The target was sporulation protein YabP from Bacillota.

Target sequence: MENKGSPLYQLTLTNREVLSATGVLQVESFDDSQIVAATKLGPLVIKGEGLHITHLNLEEGQLTLEGVVSGIQYVEDRKAKLKTRSKGIMDRLFK

Starting minibinder: SVSEAIRLANILLQEVLQGKLSEAEARAHYEAYYAQLTDEEEREFLEGQFRSLVRQIRWRDANQ

Predicted structure:
Amino acid sequence: MENKGSPLYQLTLTNREVLSATGVLQVESFDDSQIVAATKLGPLVIKGEGLHITHLNLEEGQLTLEGVVSGIQYVEDRKAKLKTRSKGIMDRLFK
Amino acid sequence: SVSEAIRLANILLQEVLQGKLSEAEARAHYEAYYAQLTDEEEREFLEGQFRSLVRQIRWRDANQ
Repeated sequence: MENKGSPLYQLTLTNREVLSATGVLQVESFDDSQIVAATKLGPLVIKGEGLHITHLNLEEGQLTLEGVVSGIQYVEDRKAKLKTRSKGIMDRLFK
Repeated sequence: SVSEAIRLANILLQEVLQGKLSEAEARAHYEAYYAQLTDEEEREFLEGQFRSLVRQIRWRDANQ
């Protein structure tokens, strides 16, 4: 019923398989090897294999994903506008 | 814009995960938006996002 109230943002990882995050503003990329989300705590990058999102609620800012998680990183937010996303498309013409 | 494509992909994913849209309905929304785009970068980005969405849906269906 109660899940902490407004200012608490959480990231939980269970068995390296289920990751749940709050404070999620939007999901920038959701490939099977990488999920990138904009969050209230800064950009969040989840790396792994077989990743898939099982729950997303944009109004509550809730994201749950499953797979084999190999990395979890909040990226430094100085110029965190997912440069690899918006510019990466152009910079990756050779792929 | 890429920001709008990301928002659409997020809404479609959310609605599919909540059982409010089928894969076919999500594809229809994607194609309608895609048809309005003229910017190649936006088109390519949206294509990647939709491919990821379909993969998510099919994984869920196979693992029910």

All structures and binding effects described here were computed, and none was measured.

The first variant, L17F/F45V, sent computed binding down. Binder L17, in helix 1, had rested against target I53, T54 and H55, and phenylalanine kept the first two but lost H55. A rigid ring may fit this strand less well than leucine. However, F45V also removed a faint contact between helix 3 and target E28, so neither change could be blamed alone. The starting design remained the baseline.

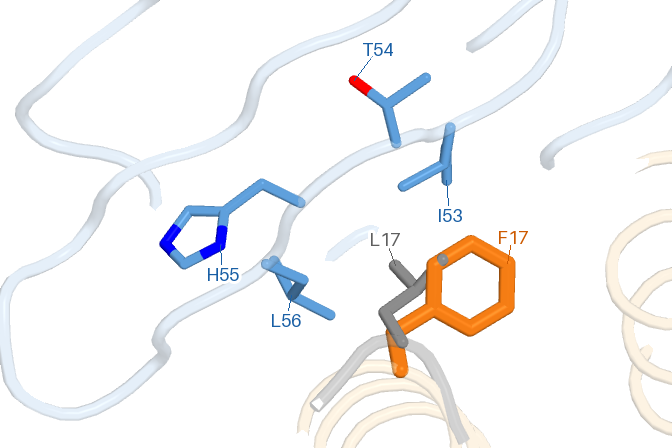
L17F beside target I53, T54, H55 and L56, with the old side chain in gray, the new one in orange and target residues in blue. These views use one predicted model apiece and draw its polar contacts as dashes; only those that persist from model to model count as bonds in the text.

With I11V/F45Q, computed binding stayed about the same. Binder position 11 only grazed target L58, whether it held isoleucine or valine. At position 45, the glutamine amide replaced a glancing contact with a hydrogen bond to the backbone of target E28. Such a bond may gain little when both partners could instead bond to water. Neither change was kept.

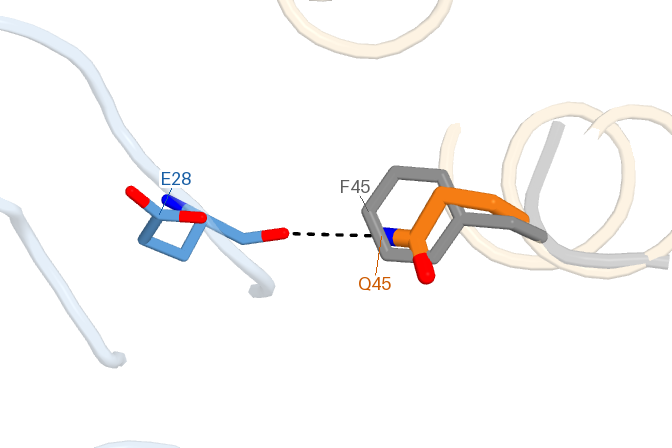
F45Q near target E28, with the old binder laid onto the new pose.

Q49V/R55A drove computed binding far down. In helix 3, binder Q49 had formed a hydrogen bond to the backbone of target E28, while R55 had only brushed target D31 and D32. The variant could not be placed on the target with confidence, leaving no new contacts to compare. Valine cannot make a side-chain hydrogen bond, and alanine removes a positive charge near two acidic residues, so either loss could have contributed.

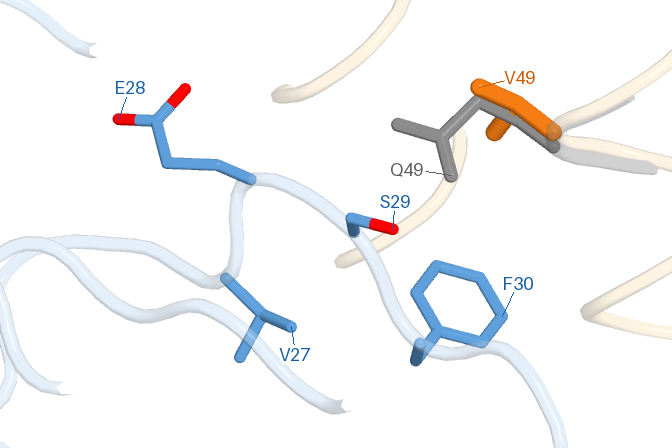
Q49V laid onto the earlier design's pose, beside target V27, E28, S29 and F30.

For I11L/Q56K, computed binding also went down sharply, and no reliable pose emerged. Binder I11 had been peripheral, but Q56 in helix 3 had lain against target F30, H52 and I53 and bonded to the I53 backbone. That made Q56K the likelier cause, perhaps because it brought a full charge to a partly nonpolar patch.

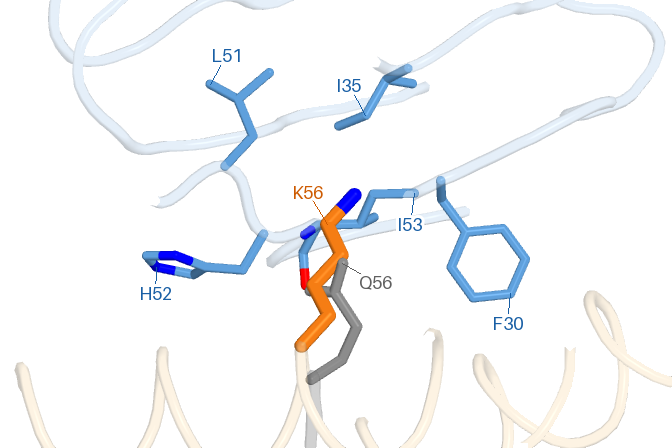
Q56K superimposed on the earlier design's pose, with target F30, I35, L51, H52 and I53.

The next variant carried Q36E/E42D, and computed binding went up. Binder position 36, in helix 2, had no stable target contact before or after. In helix 3, E42 had none either, but the shorter D42 formed a salt bridge with target R92. Elsewhere, binder L17 gained contact with target L56, while L13 lost target I53 and Q49 lost its bond to the target E28 backbone. The new charge pair was a plausible source of the gain, although it was not tested alone. Both changes entered the baseline.

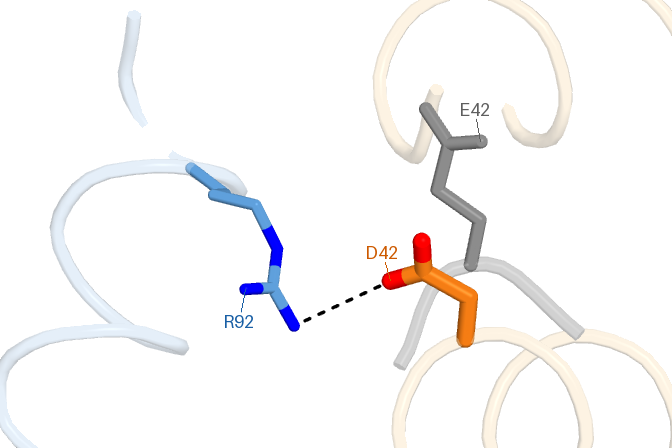
E42D and target R92.

L53V/R55Y left computed binding roughly level. At binder position 53, the smaller valine still met target F30. In this baseline, binder R55 lay against target D32 and bonded to the backbones of F30 and L51, and tyrosine kept all but the F30 bond. The pose shifted, with gains that included backbone hydrogen bonds from binder Q18 and Q49, while L17 lost target T54 and L56. Gains and losses appeared to cancel, and the baseline stood.

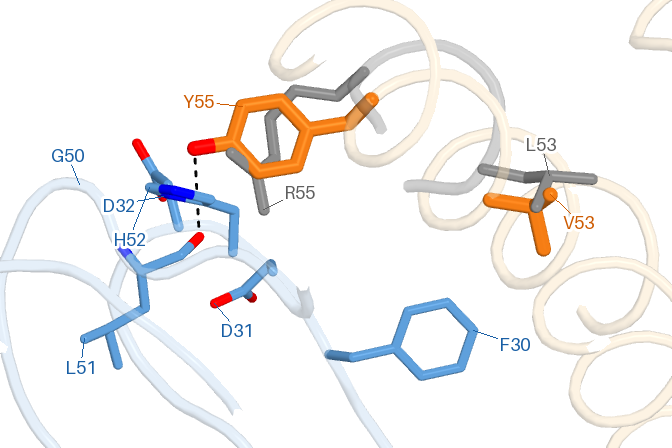
R55Y and L53V among target F30, D31, D32, G50, L51 and H52.

After L13E/F45D, computed binding went down steeply. Binder L13, in helix 1, had nestled against target F30 and L56, whereas F45 had only skimmed target E28. The variant had no dependable pose. Burying a carboxylate against two hydrophobic side chains is costly, which suggests a problem with E13, though D45 might also have been repelled by the target's acidic E28.

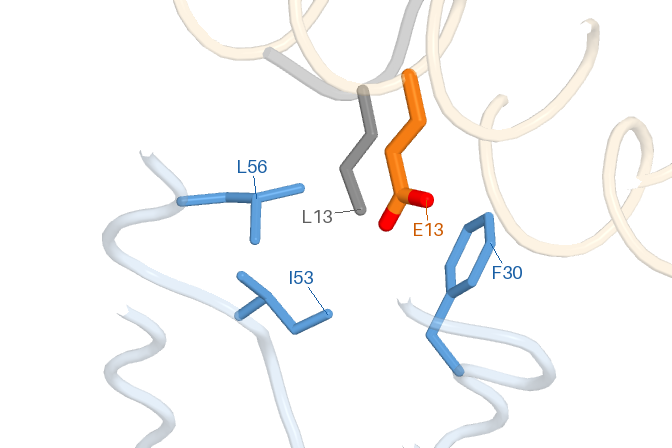
L13E laid onto the earlier design's pose, next to target F30, I53 and L56.

S52D/Q56F took computed binding a long way down. Binder S52 had touched target F30 and made a hydrogen bond to D31. Aspartate lost that bond and scarcely reached F30, possibly because it repelled D31. At binder position 56, phenylalanine retained only target H52, giving up F30, I53 and the backbone bond. The pose moved, and binder L17 and R55 lost contacts too. Either change to helix 3 could have been responsible.

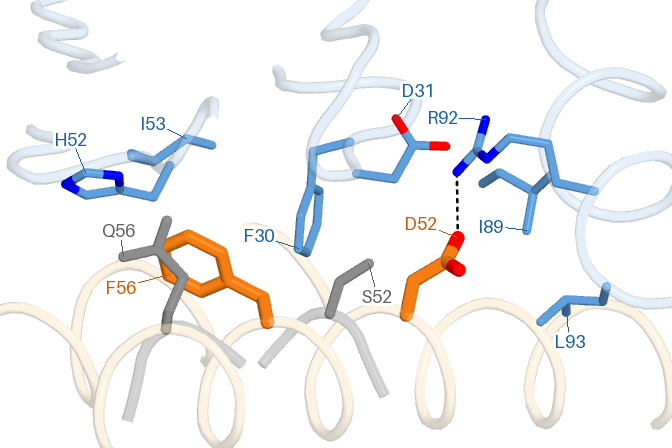
Q56F and S52D with target F30, D31, H52, I53, I89, R92 and L93.

With S3E/G19L, computed binding went up. Neither of these helix 1 positions held a lasting target contact before or after, but the binder settled into a different pose. Its Q18 bonded to the backbone of target L56, and its Q49 met target S29 and bonded to the F30 backbone. In exchange, binder S52 lost its bond to target D31, and R55 let go of target D32 and L51. The benefit was presumably indirect: leucine favors a helix more than glycine does, and glutamate often suits a helix's first turn. The pair was carried forward.

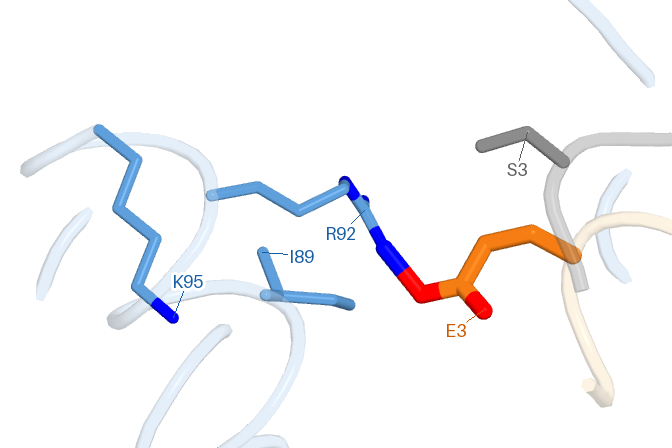
S3E with target I89, R92 and K95.

E3P/Q14N brought computed binding down from this new baseline. Binder Q14, in helix 1, had spanned target L56 and L58 and bonded to the L58 backbone. Asparagine has the same amide on a chain one carbon shorter, and it merely grazed L56, suggesting that reach mattered here. Position 3 still made no stable contact, although proline could have affected the start of the helix.

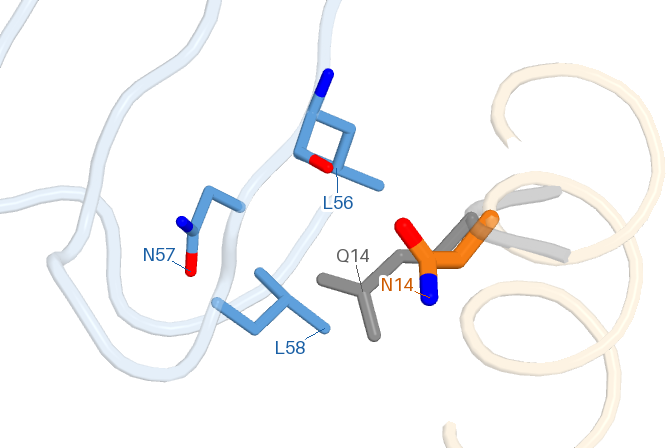
Q14N beside target L56, N57 and L58.

The pair E3I/Q56I made little difference to computed binding. Binder position 3 again stayed out of steady contact. Isoleucine at position 56 gave up target I53 and its backbone bond, but kept H52 and picked up F30. Binder L17, S52 and L53 lost contact with target L56, D31 and F30, respectively. The glutamine's hydrogen bond therefore seemed replaceable, perhaps by nonpolar packing against F30. The variant was not adopted.

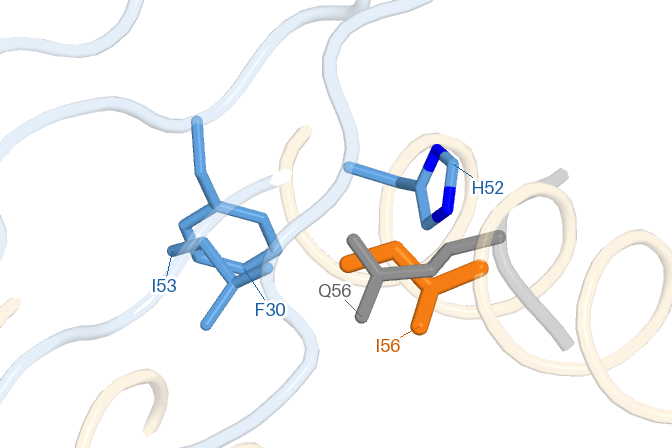
Q56I beside target F30, H52 and I53.

With E3Y/R55P, computed binding went far down. Binder R55 had only a slight contact with target D31, and neither new residue engaged the target steadily. Even so, binder I6, N10 and L17 lost their respective contacts with target Q26, L58 and L56. The direct contacts of the changed residues did not explain so large a drop. Proline lacks the backbone NH that a helix needs, so it may have distorted helix 3 and disturbed the wider binding face.

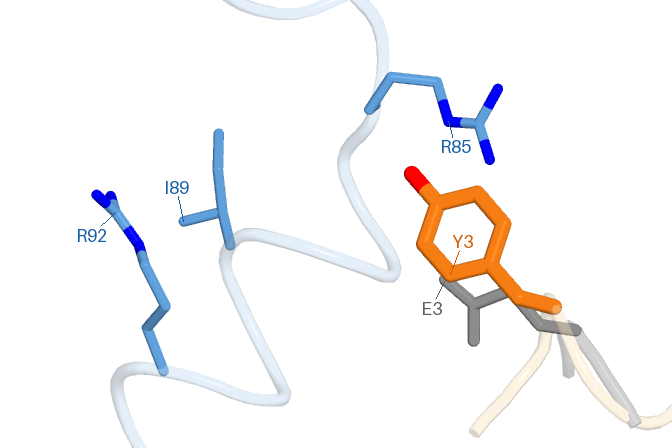
E3Y with target R85, I89 and R92.

Q14M/Q56A pushed computed binding down heavily. Both binder glutamines had bonded to the target backbone, Q14 at L58 and Q56 at I53. Their replacements made only glancing contacts, methionine with target L56 and alanine with target H52 and I53. As the pose shifted, helix 1 lost target Q26 and E28 and gained contacts at S29, F30 and I53. Removing a polar anchor from both helices at once may have let the binder slide.

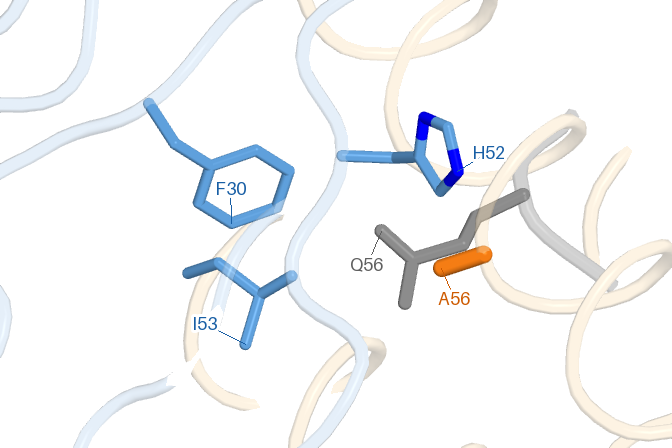
Q56A with target F30, H52 and I53.

For N10L/Q56V, computed binding dropped a long way as well. Binder N10, in helix 1, had touched target Q26, V27 and L58 and bonded to the V27 backbone, whereas leucine lay against V27 and F30 without that bond. Valine at position 56 kept target H52 and I53 but likewise lost a backbone bond. In the altered pose, binder I6 left target Q26 and E28, and L13 left target L56. Since the similar isoleucine had been tolerated at position 56, N10L was the stronger suspect.

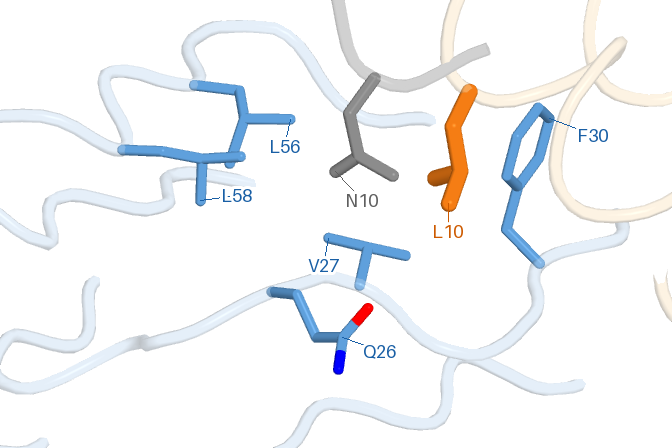
N10L among target Q26, V27, F30, L56 and L58.

K20G/L46F moved computed binding up. Neither binder position 20, in a loop, nor position 46, in helix 3, touched the target consistently in either design, so the contacts offered no explanation. Glycine might have eased the turn after helix 1, and phenylalanine might have improved packing within the binder. Both changes joined the baseline.

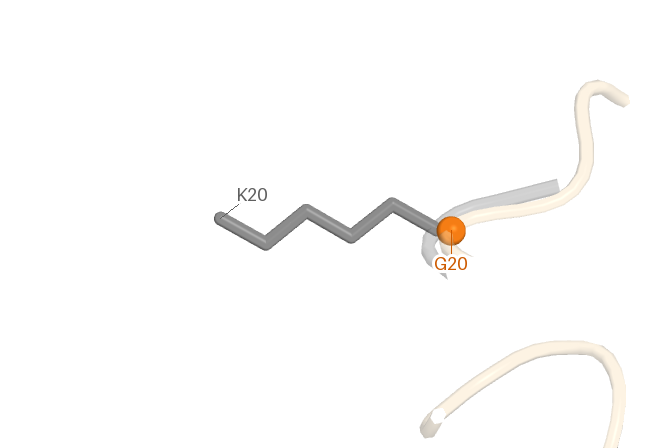
K20G, with no target residue close enough to be drawn.

With F45R/L53K, computed binding went down sharply. Binder F45 had lightly touched target E28 and S29, and L53 had sat against target F30. No trustworthy pose was found for the variant. Position 53 had earlier accepted valine, so the trouble may have been a charged lysine where a nonpolar side chain had met the aromatic ring. A contribution from the new arginine could not be excluded.

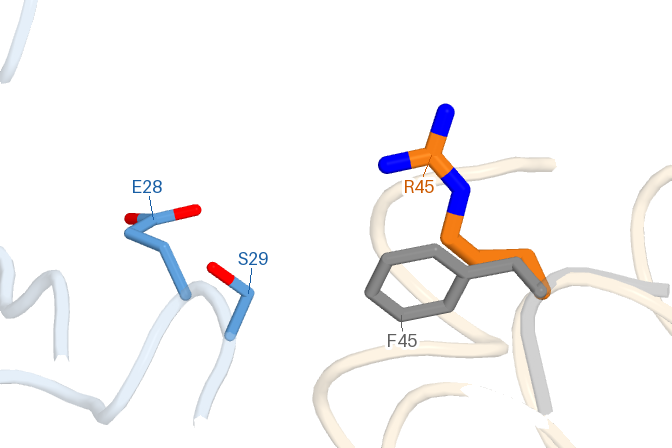
F45R laid onto the earlier design's pose, near target E28 and S29.

F45Q/Q56K sent computed binding far down. Binder position 45 went from brushing target E28 and S29 to brushing only E28. Lysine at position 56 lost the backbone bond to target I53 and kept only faint contact with H52 and I53. Binder Q49 also left target S29 and F30, bonding to the E28 backbone instead. F45Q had appeared in a neutral variant on an earlier baseline, whereas both variants containing Q56K fell steeply, which pointed to the lysine without isolating it.

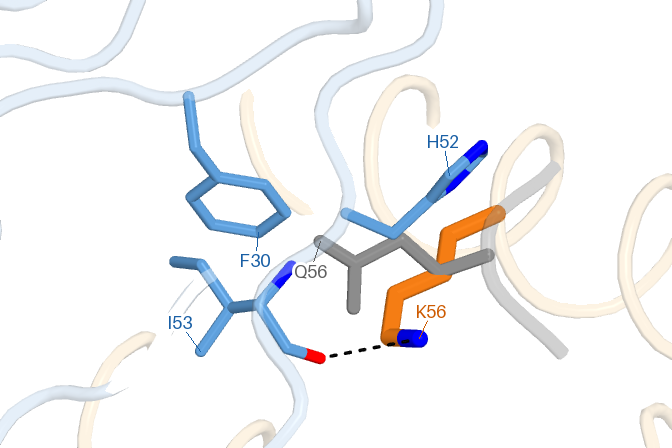
Q56K beside target F30, H52 and I53.

The best design overall carried S3E/G19L/K20G/Q36E/E42D/L46F. Its computed binding was far above that of the start, and its interface was predicted with confidence.

Final sequence: SVEEAIRLANILLQEVLQLGLSEAEARAHYEAYYAELTDEEDREFFEGQFRSLVRQIRWRDANQ

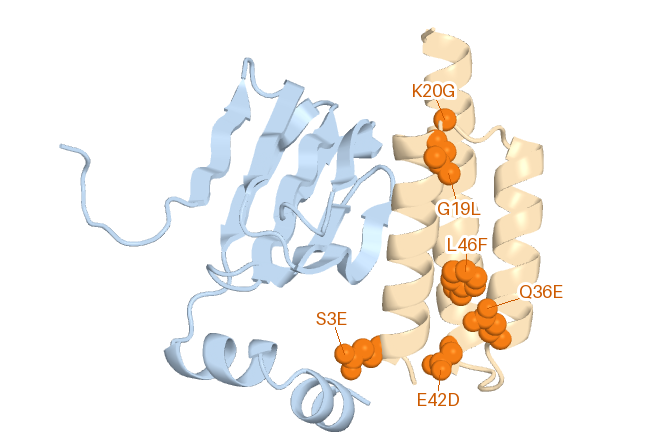
The whole final complex, with the target in pale blue, the binder in pale orange and side chains that differ from the start as orange spheres.

Taken together, the predictions favored a binder that laid two helices across the target's strands, covering nonpolar side chains while offering neutral polar groups to the backbone. In helix 1, L13 covered target F30 and L56, L17 lay along target I53 to L56, and I6 met target Q26 and E28. The amides of binder N10, Q14 and Q18 bonded to the backbones of target V27, L58 and L56, respectively. In helix 3, Q49 and the small S52 bonded to the backbone of target F30, while position 53 met that residue with leucine or, in one neutral variant, valine. Binder Q56 and W59 engaged target H52, and Q56 also bonded to the target I53 backbone. Isoleucine was its only replacement to appear without a drop.

Because changes came in pairs, the lessons for single positions remained inferences. The predictions disfavored variants with a charge at binder position 13, 52, 53 or 56, an aromatic ring at 17 or 56, a shortened or missing amide at 14, a nonpolar residue at 10 or 49, or proline within helix 3. They favored keeping the central contact residues and adjusting their surroundings, with an aspartate within reach of target R92 and changes away from the interface that may have steadied the binder's fold.